The starting design was a 71-residue minibinder with three helices, modelled against a nucleotidyltransferase domain-containing protein from Cytophagaceae.

Target sequence: MNKYGLDNDVLAEIAAIFEQYPPVSRVVLFGSRAMGTHRPGSDIDLAIEGDDLGLWDIVNLLDALEELDLLYSFDLLNRQNIAEPALIDHINRVGVPIYNRLPVTAS

Starting binder: NPPEPAPLPILDPNDPRTRRLFRKAARRNGLPGDDAIIEELERLLAAGPRSAVHRRNIEGYLRYLRARRAQ

Predicted complex (target, then binder):
Amino acid sequence: MNKYGLDNDVLAEIAAIFEQYPPVSRVVLFGSRAMGTHRPGSDIDLAIEGDDLGLWDIVNLLDALEELDLLYSFDLLNRQNIAEPALIDHINRVGVPIYNRLPVTAS
Amino acid sequence: NPPEPAPLPILDPNDPRTRRLFRKAARRNGLPGDDAIIEELERLLAAGPRSAVHRRNIEGYLRYLRARRAQ
């Protein structure tokens, strides 16, 4: 059990979904769980980073995450489309990386 | 080996779960209405879908949304 109220098995299942979806390079947890103010029924708020992500990518990932049949509700944002400065600042200040795709070349 | 890309699902616009997921994704990502979703799907077609299945799914949903708007 980690400090975000999510079991390690849950985080591993979530990471596996993103690992199988190559356009995604990074996923950042934000919101109440990242701040430690969550309740048991709080959403899992994820900001998704990657190349050429669009609406269909978000729907596909939501579909796959919901197929895990967890007791959690997911909220997925495409980081590149976030225009609200307060939300950008929030993610930058409290965001917790939960998935990073390793680069093929280190430069 | 890099992992293979996940196949894009064939979306059924009559499936209430699929409709809910589209609305949720669109609202959170700045497309909060049918007209806005139509615009985004038109943009994706113009930019070049990733596969033939992707194009078919976009066109099917566009057809559904445009039909609903015309009523």

The binder's first helix lay along a target helix and reached over to a neighbouring strand. Its Arg17 and Arg20 faced an acidic patch made of target Asp63, Glu66 and Glu67. Binder Leu21, Phe22, Ala25 and Ala26 covered a mostly hydrophobic stretch, while Lys24, Arg28 and Asn29 met the target strand. The other two helices gathered around target Trp56, and binder Arg50, in the loop between them, paired with target Asp57.

All structures and binding changes described here were computed, and none was checked by experiment. Each mutant was made from the best design up to that point, called the template.

The Glu4→Arg mutant was built from the starting design, and it was predicted to be neither a stronger nor a weaker binder. Position 4 sat in the binder's N-terminal loop, where neither side chain made lasting contact with the target. That probably explains why even a charge reversal went unnoticed. The template kept Glu4.

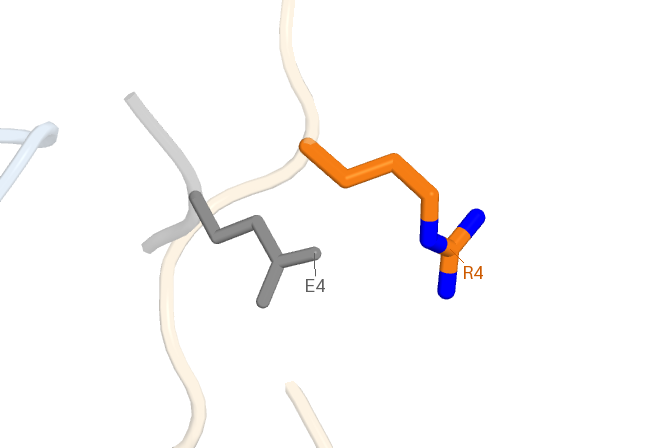
Glu4→Arg, with the old binder laid onto the new pose, the old side chain gray and the new one orange; target residues, blue in close-ups, are too distant to be drawn here. Dashes in these pictures mark polar contacts in a single prediction; the discussion ignores those that don't recur across predictions.

Swapping in Leu44→Gln gave a stronger predicted binder. In the second helix, leucine had only grazed target Trp56. Glutamine rested against target Gly54 and hydrogen-bonded to the backbone of Trp56, and binder Arg50 picked up a hydrogen bond to the backbone of target Asp51. Backbone groups at the start of a helix often lack partners, so the amide probably supplied something that a hydrocarbon could not. This mutant became the template.

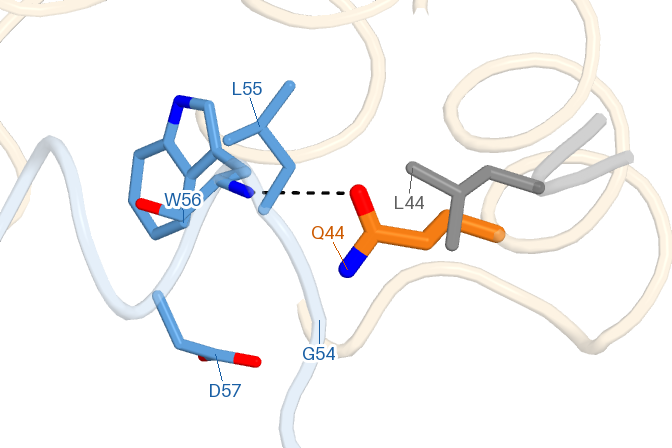
Leu44→Gln beside target Gly54, Leu55, Trp56 and Asp57.

Next came Ala6→Gln + Glu40→Lys, which greatly worsened predicted binding. Ala6, in the N-terminal loop, had lain against target Gln20 with a hydrogen bond between their backbones, and Glu40, in the second helix, had brushed target Gly54 and Leu55. The mutant could not be placed reliably on the target, so there were no new contacts to explain the loss. Neither mutation can be blamed individually, and both were dropped.

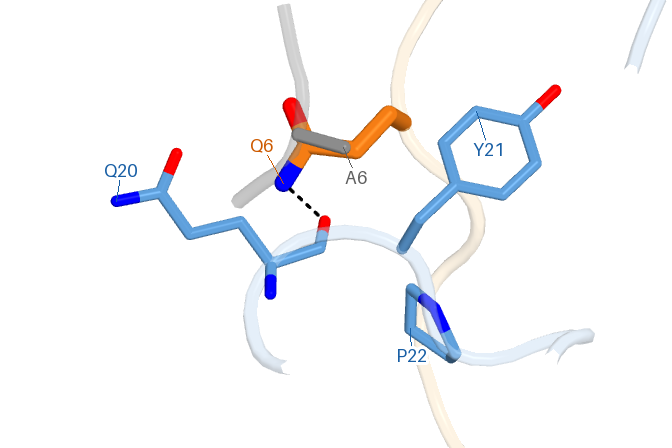
Ala6→Gln with target Gln20, Tyr21 and Pro22.

When Arg20→Ile was introduced into the template, modelled binding was weakened. The first-helix arginine had formed a salt bridge with target Glu66, whereas isoleucine found no stable partner. Binder Lys24 also lost its hydrogen bond to target Ser73. A short, uncharged side chain seems to have had neither the reach nor the chemistry for this acidic surface.

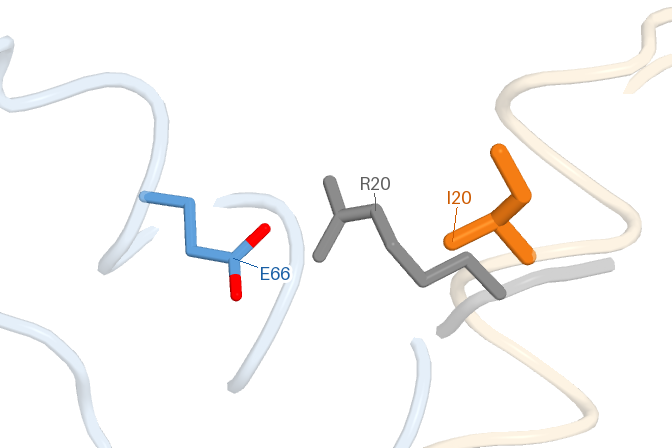
Arg20→Ile and target Glu66.

Assessed for binding to the target, the Arg28→Gln + Arg50→Ser mutant was predicted to hold on less strongly than the template. Position 28 exchanged a contact with target Leu77 for one with Asp75. Arg50 had touched target Pro23, hydrogen-bonded to the backbones of Asp51 and Asp52, and paired with Asp57, and serine kept none of this. Elsewhere, binder Leu11 gained a contact with target Val59, but binder Lys24, Leu31 and Gln44 lost contacts. The loss of the Arg50 network is a plausible cause, though the two mutations were not separated.

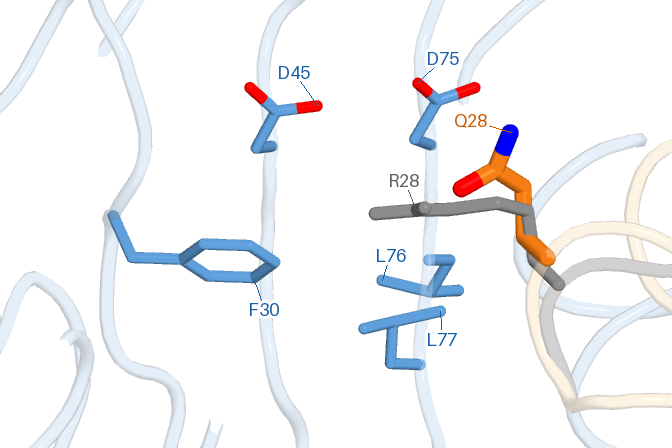
Arg28→Gln among target Phe30, Asp45, Asp75, Leu76 and Leu77.

The Arg17→Lys mutant was built from the same template, and it was computed to be the weaker binder. From the first helix, arginine had formed salt bridges with target Asp63, Glu66 and Glu67. Lysine kept Asp63 and Glu67 but missed Glu66, and binder Arg50 let go of the target's Asp51 backbone. The charge was unchanged, which suggests that shape mattered: arginine's broad guanidinium group can span more carboxylates than lysine's compact amino group.

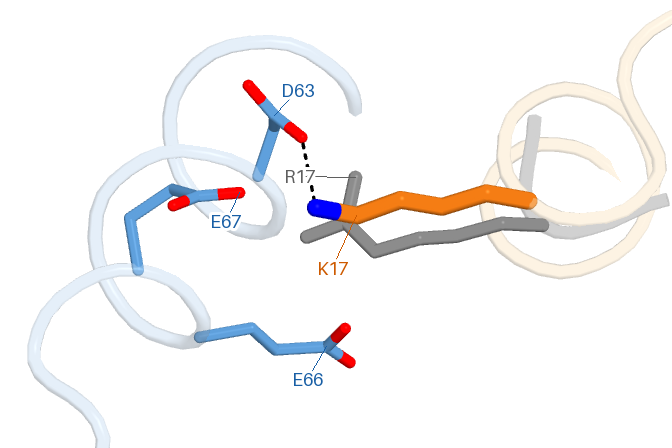
Arg17→Lys facing target Asp63, Glu66 and Glu67.

With Arg28→Phe swapped in, the design ended up a weaker predicted binder. Arginine had leaned on target Leu77, and the ring spread across target Phe30, Asp75, Leu76 and Leu77, while binder Ile58 lost touch with target Trp56. The broader local packing did not pay off. One possible reason is that a nonpolar ring is a poor neighbour for Asp75, with which Arg28 had paired in the starting design.

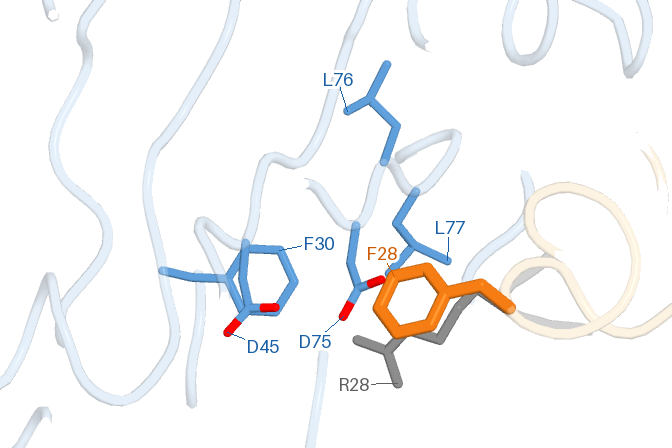
Arg28→Phe among target Phe30, Asp45, Asp75, Leu76 and Leu77.

Consider Leu21→Trp, which made computed binding far worse. Leucine had sat in the middle of the first helix's binding face, against target Leu62 and Asp63. With tryptophan there, no trustworthy bound arrangement emerged. The indole may have been too bulky to fit between the two helices, although there were no contacts to confirm this.

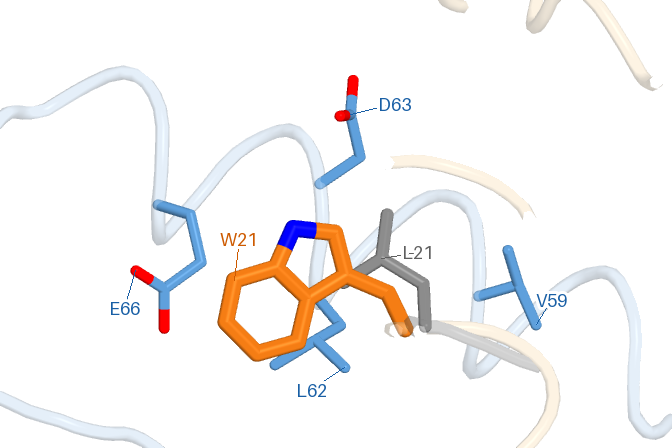
Leu21→Trp with target Val59, Leu62, Asp63 and Glu66.

When Ile37→Pro was put into the template, predicted binding was weakened. Isoleucine had touched target Leu55 from the second helix, and proline made no persistent contact. Binder Leu11 and Asn29 gained interactions, but binder Leu31 came off target Leu55, Gln44 came off target Gly54, and Ala6 lost its backbone bond to target Gln20. Thinner hydrophobic cover over Leu55 is a likely cause, and proline may also have disturbed the helix.

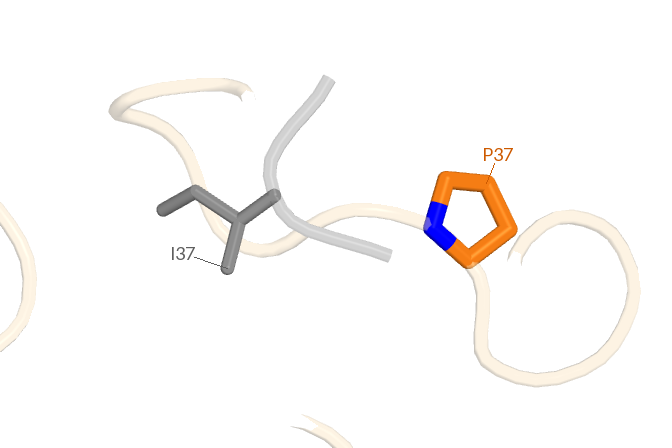
Ile37→Pro, with the old binder laid onto the new pose and no target residue near enough to be drawn.

Binding was next assessed for Pro9→Lys + Asn57→Glu, and this mutant was expected to bind more strongly than the template. In the N-terminal loop, proline had only skimmed target Asn60 and Asp63. Lysine hydrogen-bonded to Asn60 through its own backbone, lay against target Asp63 and Glu67, and formed a salt bridge with Glu67. Position 57, in the third helix, rested on target Trp56 both before and after. Binder Leu8, Leu11 and Leu41 gained contacts, while Ala6 and Ala25 gave some up.

Lysine offers both a positive charge and the backbone NH that proline lacks, so it could well suit this acidic patch. Neither mutation was tested alone, however, and the credit belongs to the pair. Both joined Gln44 in the new template.

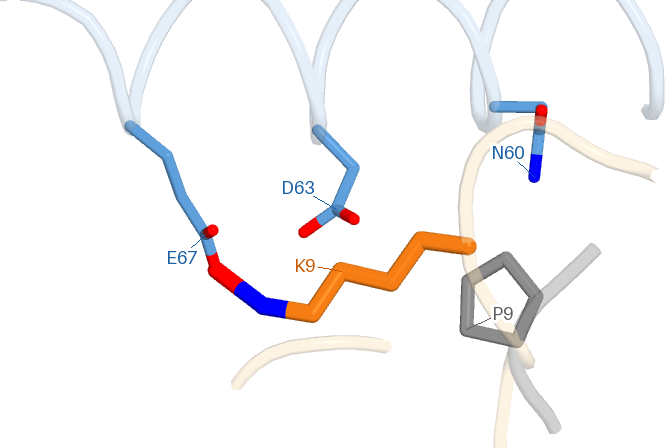
Pro9→Lys beside target Asn60, Asp63 and Glu67.

The Gln44→Pro mutant was built from this template and was modelled as the weaker binder. Glutamine had been touching target Gly54 and hydrogen-bonding to Asp57 and the Trp56 backbone. Proline held none of these contacts, and binder Leu8 and Arg50 lost their links to target Leu61 and Asp51, respectively. Like the original leucine, proline has no side-chain hydrogen-bonding group, which supports the idea that this site favors a polar residue.

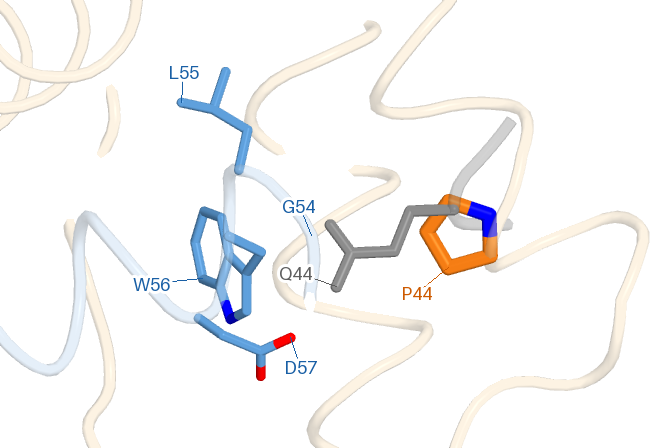
Gln44→Pro beside target Gly54, Leu55, Trp56 and Asp57.

Swapping in Leu11→Phe + Arg50→Tyr left the binder with weaker predicted binding. Both positions were in loops. Leu11 had nestled against target Trp56 and Asp63, but phenylalanine settled on nothing. Tyrosine replaced the whole Arg50 network with a hydrogen bond to target Asp57. Binder Phe22 gained contact with target Trp56, while the losses included the salt bridge from binder Arg17 to target Glu67. Either mutation, or both, could have been responsible.

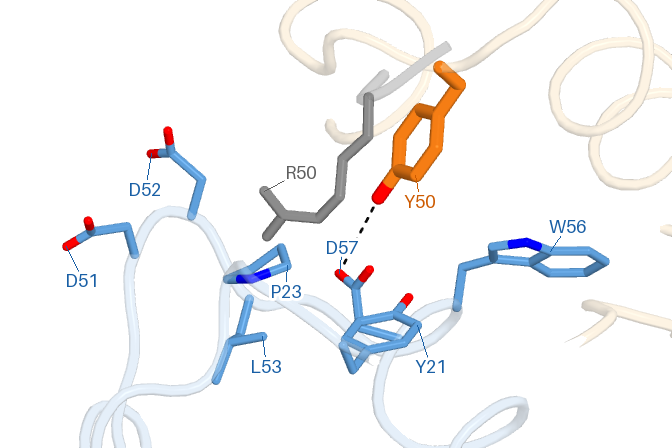
Arg50→Tyr with target Tyr21, Pro23, Asp51, Asp52, Leu53, Trp56 and Asp57.

Then came Asn29→Leu, which sharply worsened modelled binding. From the first helix, asparagine had hydrogen-bonded to the backbones of target Leu76 and Asn78 while touching Leu77. Leucine contacted target Leu55 and Asn81 instead, amid mixed gains and losses elsewhere. An amide can both donate and accept hydrogen bonds along a strand's exposed edge, and hydrophobic contact was apparently no substitute.

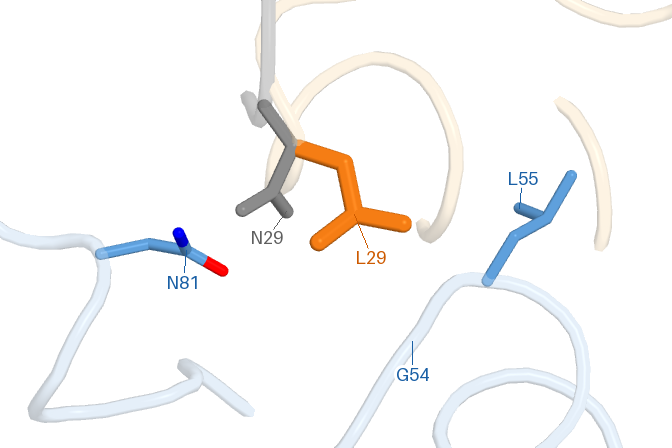
Asn29→Leu with target Gly54, Leu55 and Asn81, the old binder laid onto the new pose.

When Phe22→Val was introduced, predicted binding improved. The first-helix phenylalanine had lain against target Leu55 and Val59, and valine lay against Trp56 and Val59. Binder Ala25 regained target Ile58, binder Leu41 met target Trp56, and binder Glu57 hydrogen-bonded to that same tryptophan, although binder Leu8 lost its hold on target Tyr21, Asn60 and Leu61. The smaller side chain may have let the helices settle more closely around Trp56. Val22 was carried into the template.

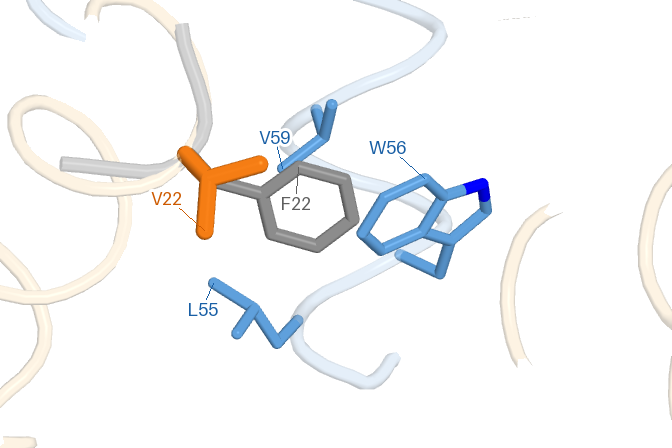
Phe22→Val with target Leu55, Trp56 and Val59.

Assessed against the target, the Leu21→Glu mutant was computed to bind less strongly than the template. Glutamate still touched target Asp63, but it gave up leucine's contact with Leu62 and put a negative charge close to Asp63 and Glu66. Binder Arg20 also lost its salt bridge to Glu66. Repulsion and lost hydrophobic packing probably outweighed the new contacts made by binder Leu8 and Leu11.

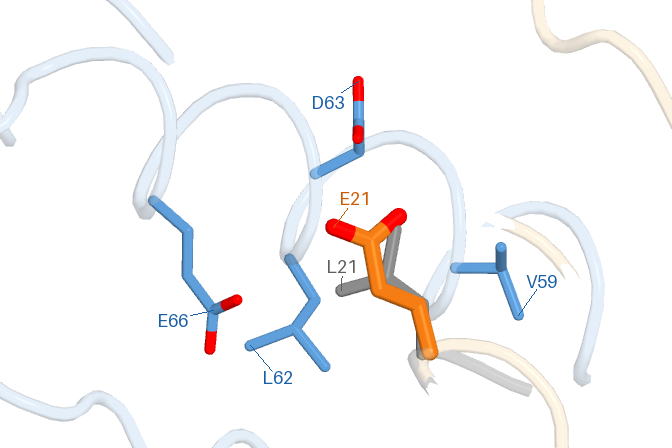
Leu21→Glu with target Val59, Leu62, Asp63 and Glu66.

The His54→Asp mutant was built from the same template, and its predicted binding was about the same. In the third helix, histidine had hydrogen-bonded to target Tyr21 and Asn60 and rested on Trp56. Aspartate kept only the Asn60 bond and sat near the like charge of target Asp57, while binder Lys24 slipped off target Leu62. The contacts do not explain why this was tolerated. His54 stayed.

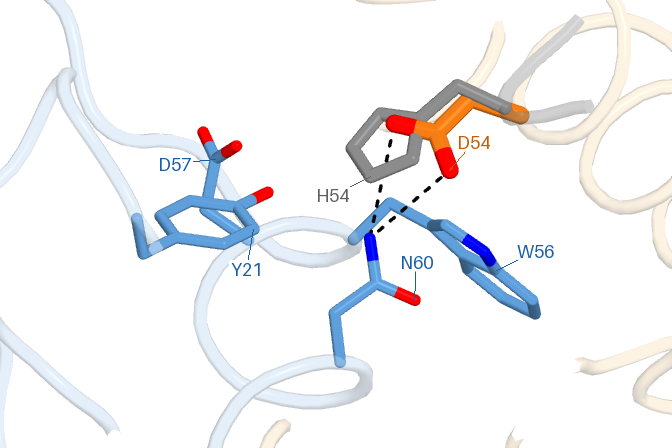
His54→Asp with target Tyr21, Trp56, Asp57 and Asn60.

The best design overall carried Pro9→Lys + Phe22→Val + Leu44→Gln + Asn57→Glu. It was predicted to bind far better than the starting design, and its interface was modelled with confidence.

Final binder: NPPEPAPLKILDPNDPRTRRLVRKAARRNGLPGDDAIIEELERQLAAGPRSAVHRREIEGYLRYLRARRAQ

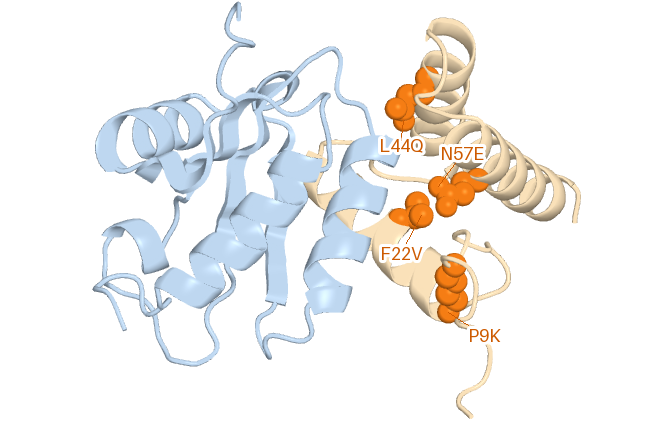
The whole final complex, with the target pale blue, the binder pale orange and the side chains that differ from the start shown as orange spheres.

Against this target, the predictions favor a snug hydrophobic centre over Leu55, Trp56, Val59 and Leu62. On the binder, that meant leucine at 21, valine in preference to phenylalanine at 22, and isoleucine at 37, with Leu11, Leu41, Ile58 and Tyr61 helping to enclose the target's tryptophan. On either side, they favor amides that hydrogen-bond to target backbone: binder Asn29 at the strand and Gln44 at the start of the helix.

For the target's acidic surfaces, the predictions favor long, positive side chains, with arginine at binder positions 17, 20 and 28. Arg50 and the Lys9 and Glu57 pair also appear useful, though they were only tested in double mutants. The changes to avoid are great bulk or negative charge at 21, hydrophobic replacements at 20, 28 or 29, proline at 37 or 44, and the combination of Gln6 with Lys40.